Side-chain changes in a minibinder for an Smr domain-containing protein

The target, an Smr domain-containing protein from Eubacteriales (possibly one domain of it): MTASAGRLREVNLELGKPTVNAAIKRLTFELHHSRSLGCAALKIIHGYGSSGTGGRIRVEARSYLARLKGRGEIRDVIYGEDFSIFNPAVLEAFRRCDGLRKDPDRERHNNGITIILL

The starting binder, 69 residues long: SPLERYIARLDREIDEILAELIILNREYRRLKRSGKASREEIERAEQAVIDEVAELLRVLDAARAAKAQ

Co-folded model of the target and the binder:
């Protein structure tokens, strides 16, 4: 297994103030790239709401990810607000990804992030 | 091999702990939703989850170390 096994990769989709479409294209690239590296999980930062634009990346990214999960293209999606040891999906994520066990967003209910299990 | 058998045992132990955590999380949620559980009953259920997660993390570390050999 490669050095990326169990690894968590983090990407900020808001950098550069992209359009929603650009952010979703970046997300698609990062999903494929993280798989090629053998990463166990991808953490995306998308924000949750601000001066009229912030929540749209979140809504569209999560809708897209839900469709990918439904099609079996990713293993799971954990919303930042559900990133808690009291969530069984998170415990399974700890099994797959060492990086998530010590992630500073654990237990913080951060609605500006989403975790993807690849 | 002996190493492969040890790794398989650790993997089974992880599965058992995860199954127990499902039960513990359900009990914790039940007590919180009831509105009738004492604070101390809820805290005991919460601590049970915390303790079992600590056990999970310990076994995960052992399995990772064994697989790296």
């Amino acid at each position: 297994m490669t050095a990326s096994a169990g690894r968590l990769r983090e990407v900020n989709l808001e950098l550069g103030k992209p359009t929603v479409n650009a952010a979703i294209k970046r997300l698609t690239f990062e999903l494929h790239h993280s798989r090629s590296l053998g990463c166990a999980a991808l953490k995306i930062i998308h924000g949750y709401g601000s001066s009229g634009t912030g929540g749209r990346i979140r809504v569209e990214a999560r809708s897209y990810l839900a469709r990918l999960k439904g099609r079996g293209e990713i293993r799971d999606v954990i919303y930042g607000e559900d990133f808690s040891i009291f969530n069984p999906a998170v415990l399974e994520a700890f099994r797959r990804c060492d990086g998530l066990r010590k992630d500073p967003d654990r237990e913080r209910h951060n609605n500006g992030i989403t975790i993807i299990l690849l | 091999s002996p190493l492969e058998r040890y790794i398989a045992r650790l993997d089974r132990e992880i599965d058992e702990i995860l199954a127990e955590l499902i039960i513990l999380n359900r009990e914790y949620r039940r007590l919180k939703r009831s509105g009738k559980a004492s604070r101390e009953e809820i805290e005991r259920a919460e601590q049970a989850v915390i303790d079992e997660v600590a056990e999970l993390l310990r076994v995960l570390d052992a399995a990772r170390a064994a697989k790296a050999q």

Two binder helices cover a hydrophobic patch formed by target I85, F86, L91 and F94. Beside it, target R95, D98 and R101 form salt bridges with binder D15, R64 and D61, respectively. All structures and outcomes here are computed, and none has been measured. Each candidate changes binder residues in the parent, the best design so far, and is compared with it.

What does D11->E + I14->K do?

Result: Predicted binding is far weaker, and the binder cannot be placed reliably. In the parent, I14 rests against target R95 and D11 only grazes it. Lysine may be repelled by that arginine, though its effect cannot be separated from that of E11.

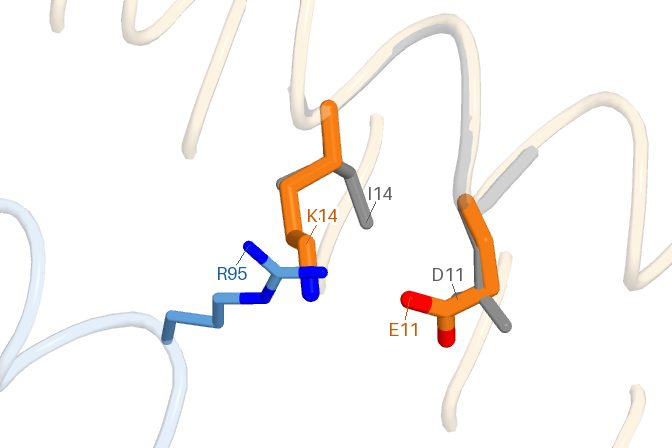
D11->E + I14->K near target R95, laid onto the parent's pose, with old side chains gray, new ones orange and target residues blue. The close-ups each come from a single predicted structure, whose polar contacts are dashed; a bond that most other predictions lack is treated as absent in the text.

How does L21->P + N25->W fare?

Result: It scores far below the parent, with no dependable binding position. L21 normally touches target L91, and N25 touches target F86. Proline probably disrupts the first helix, and tryptophan may crowd the target loop.

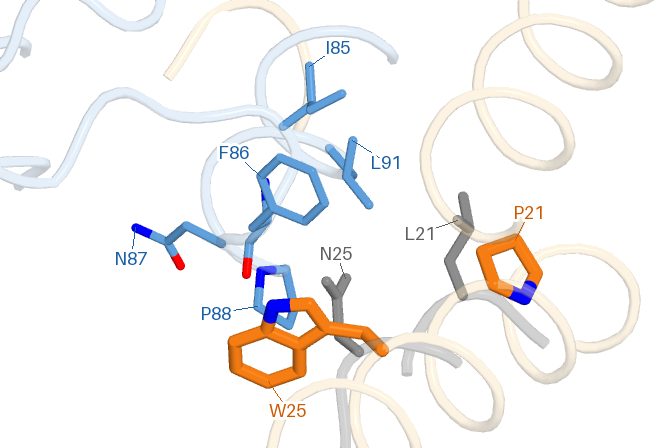
L21->P + N25->W on the parent's pose, near target F86, P88 and L91.

What happens with I22->R + R64->L?

Result: The pair is predicted to strengthen binding greatly and becomes the parent. I22 has no steady target contact, whereas R22 forms a salt bridge with target E92. L64 gives up the salt bridge to target D98 but still touches it, and also lies against target A3, S4 and A5. Binder D11 now meets target T2, and K67 hydrogen-bonds to the backbone of target A3. Both the new charge pair and the hold on the target's N-terminus plausibly help.

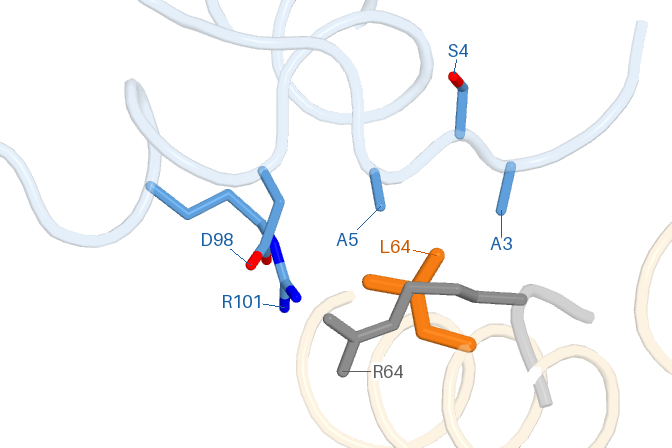
R64->L among target A3, S4, A5, D98 and R101.

What follows from I50->M + L60->W?

Result: The modelled interaction gets much weaker, and its geometry is uncertain. In the parent, I50 contacts target F86, while L60 sits against target F94 and R101. Tryptophan may be too large for that space.

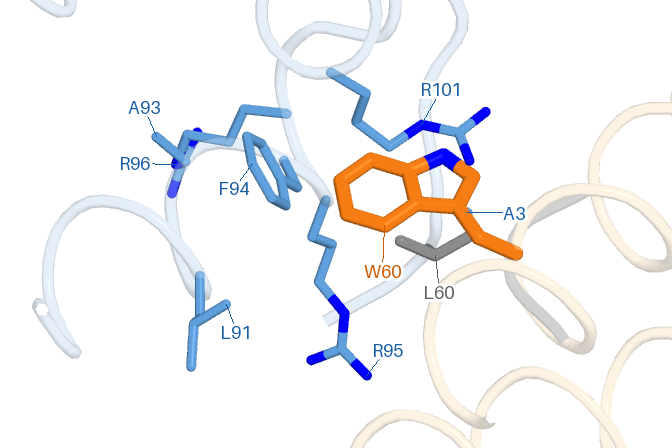
L60->W on the parent's pose, near target F94, R95 and R101.

How does D15->W + L57->Q compare?

Result: This is a far poorer predicted binder, with no trustworthy placement. It removes the acid that pairs with target R95 and puts a polar amide where L57 meets target F94 and R101. Either loss could be costly.

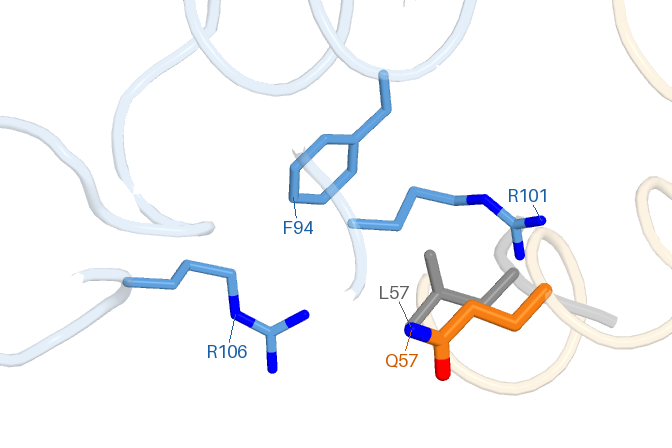
L57->Q beside target F94, R101 and R106.

What about Y28->F + L57->Q?

Result: Predicted binding again drops steeply, leaving the complex ill defined. Y28 leans on target F86, and phenylalanine keeps its ring while dropping the hydroxyl. Two setbacks sharing Q57 suggest that target F94 prefers a hydrophobic neighbor, although neither tests that change alone.

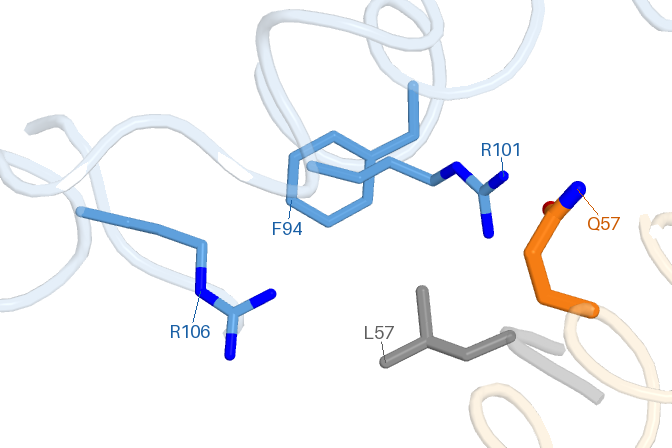
L57->Q on the parent's pose, with target F94, R101 and R106.

What is the effect of D15->M + K67->R?

Result: The candidate falls far below the parent and has no reliable docking position. Methionine cannot replace the D15 salt bridge to target R95. Arginine keeps the charge of K67, but its broader tip may not reproduce the hydrogen bonds to target T2 and A3.

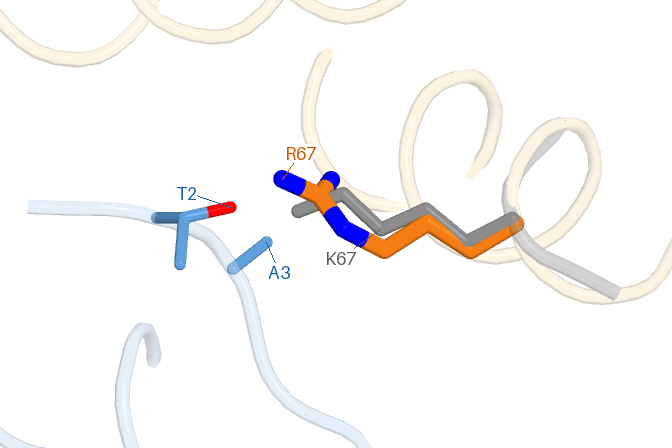
K67->R on the parent's pose, next to target T2 and A3.

Where does D15->E + L60->Q land?

Result: It is predicted to weaken binding sharply, and no clear arrangement emerges. Glutamate keeps the charge that D15 offers target R95, with a longer reach. Glutamine brings polarity where L60 covers target F94 and R101, which may be the larger disturbance.

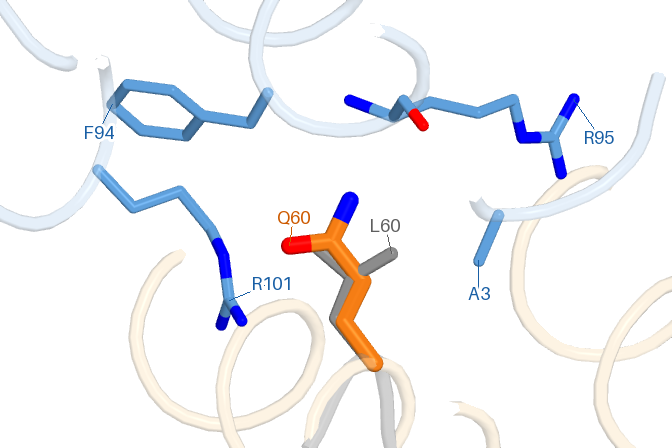
L60->Q on the parent's pose, near target F94, R95 and R101.

What comes of I14->W + N25->L?

Result: Modelled binding is much weaker, with the binder's position unresolved. In the parent, I14 touches target R95 and N25 touches target F86. Tryptophan may be too bulky, and leucine lacks an amide that could suit the target loop's backbone.

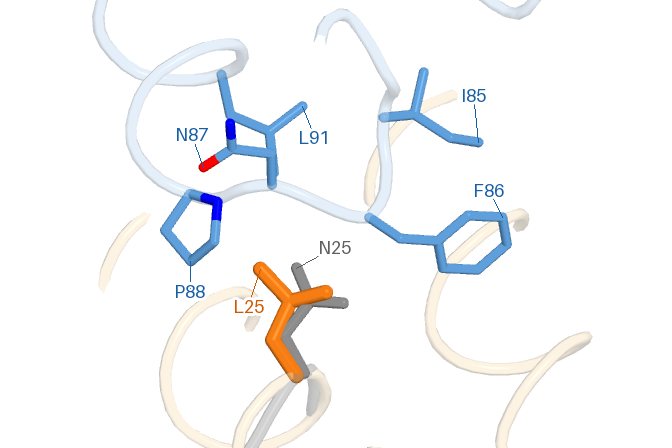
N25->L on the parent's pose, beside target I85, F86 and P88.

How does the design respond to R29->P + D61->G?

Result: It becomes a much poorer predicted binder that cannot be positioned with confidence. R29 hydrogen-bonds to the backbone of target F86, and D61 pairs with target R101 despite lying near the like charge of target D98. Neither replacement can make those side-chain bonds, and both tend to destabilize helices.

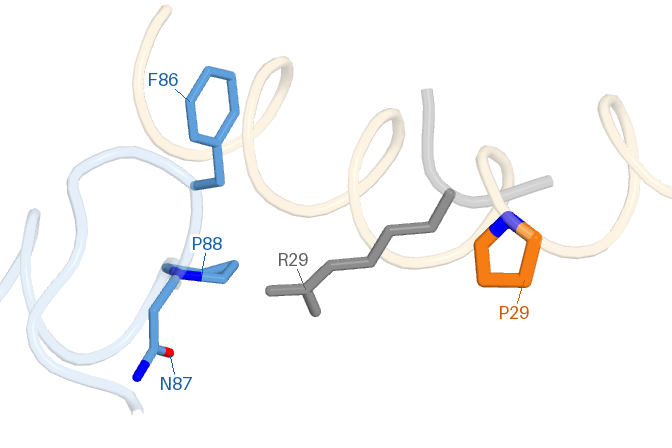
R29->P on the parent's pose, near target F86, N87 and P88.

What does L18->D + N25->F bring?

Result: The modelled interaction gets far weaker despite new contacts. F25 reaches target P88 and L91 as well as F86, binder D15 bonds to the backbone of target M1, and L60 meets target A3. Position 18 trades its contact with target L91 for a salt bridge to target R95, while the bridges from D15 to target R95 and from R22 to target E92 disappear. Putting a charge into the hydrophobic face may cost more than the gains repay.

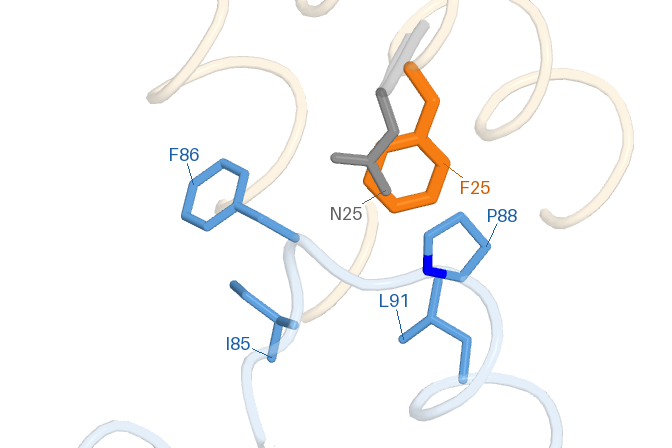
N25->F with target I85, F86, P88 and L91.

How does N25->V + K67->Y turn out?

Result: It scores far below the parent, without a credible bound arrangement. Valine, which suits helices poorly, replaces the amide beside target F86. Tyrosine may be unable to match the flexible lysine's hydrogen bonds to target T2 and A3.

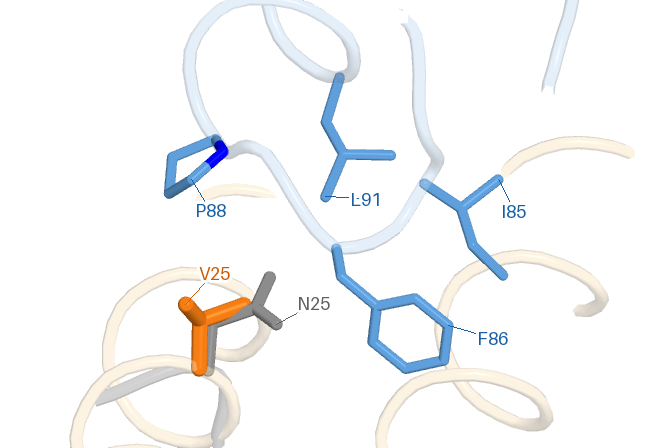
N25->V on the parent's pose, near target I85, F86, P88 and L91.

What does I14->E + R29->Y do?

Result: This pair is predicted to weaken binding. E14 turns a packing contact with target R95 into a salt bridge, and Y29 keeps the backbone hydrogen bond to target F86 while also resting against that residue. However, L18 loses target L91, R22 loses its bridge to target E92, and L64 loses target A3. These losses seem to outweigh the local gains.

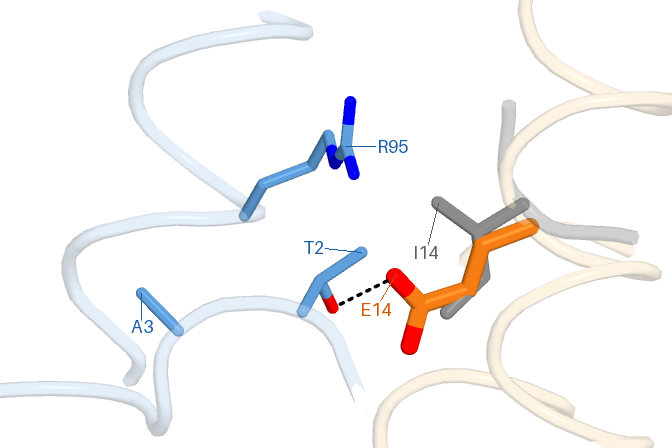
I14->E with target T2, A3 and R95.

How does R29->H + E46->R fare?

Result: It is a better predicted binder, and both changes are carried forward. H29 keeps the hydrogen bond to the backbone of target F86, and R46 lies against that residue as E46 does. The one added contact is a hydrogen bond from binder N25 to the backbone of target I85. The loop may be seated better, but the contacts do not show which change is responsible.

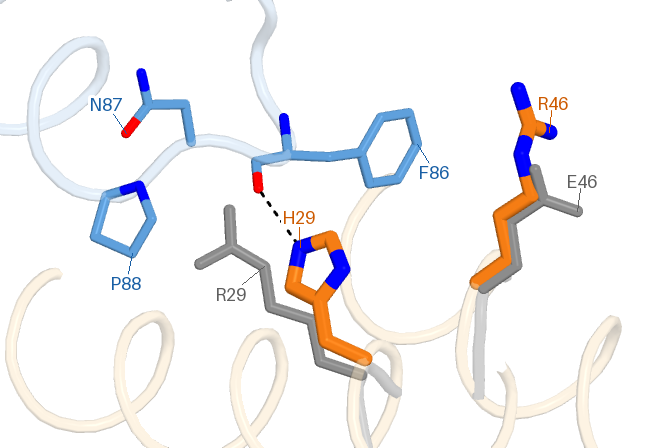
R29->H + E46->R around target F86, N87 and P88.

What happens with D15->E + L64->R?

Result: Predicted binding is far weaker than the new parent's. E15 keeps the bridge to target R95, which L18 now also touches. R64 regains its bridge to target D98 but sits near the positive target R101 and leaves target A3, S4 and A5. K67 loses its bond to target A3, and L57 its contact with target F94. Together with the earlier gain, this suggests that leucine suits position 64 better, though E15 may share the blame.

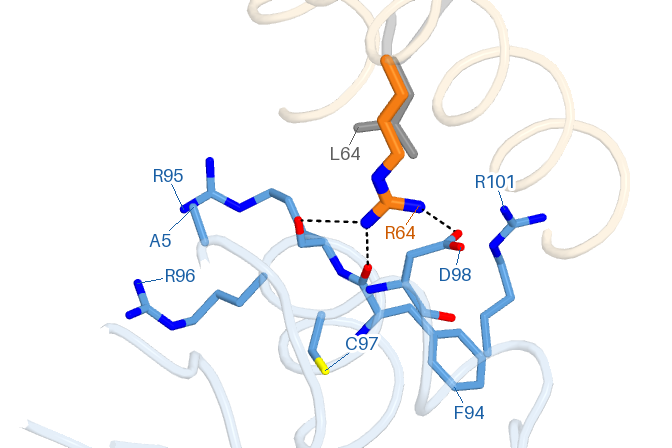
L64->R near target A5, D98 and R101.

What about D11->F + R46->I?

Result: The candidate scores far below the parent, and its placement is unreliable. In the parent, D11 touches target T2 and hydrogen-bonds to the backbone of target A3, which a phenylalanine side chain cannot do. Isoleucine may also lack the reach of R46 toward target F86.

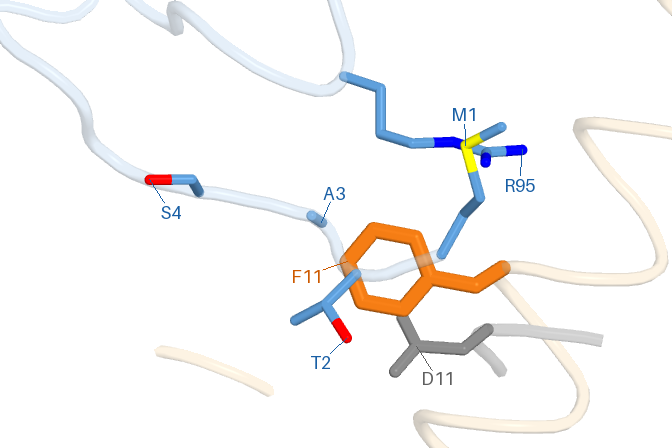
D11->F on the parent's pose, near target T2, A3 and R95.

The best design overall carries I22->R + R29->H + E46->R + R64->L and is a far better predicted binder than the start. Its sequence: SPLERYIARLDREIDEILAELRILNREYHRLKRSGKASREEIERARQAVIDEVAELLRVLDAALAAKAQ

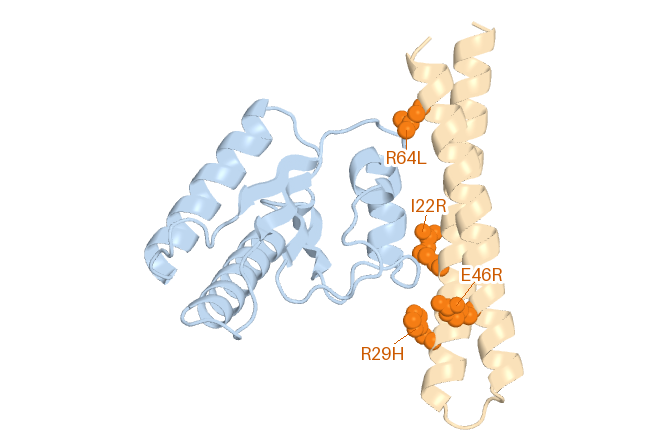
The final complex, with the target pale blue, the binder pale orange and the side chains that differ from the start as orange spheres.

Because the changes come in pairs, preferences at single positions are inferences. The predictions favor a hydrophobic center of medium-sized side chains: binder L18, L21, V53 and L56 against target L91, and L57 and L60 against target F94. Binder Y28, R46, V49 and I50 surround target F86, while the polar N25 and H29 hydrogen-bond to that loop's backbone. Around this center they favor complementary charges, with D15 facing target R95, R22 facing target E92 and D61 facing target R101. The target's N-terminus is best held by a nonpolar L64, with hydrogen bonds from D11 and K67.

The predictions disfavor candidates that put proline or glycine in the helices, polar groups at binder positions 18, 57 or 60, or large aromatic rings at 11, 14, 15, 25, 60 or 67. They also argue against adding a salt bridge at the expense of existing packing, since the candidates with new bridges at 14, 18 and 64 all score below their parents.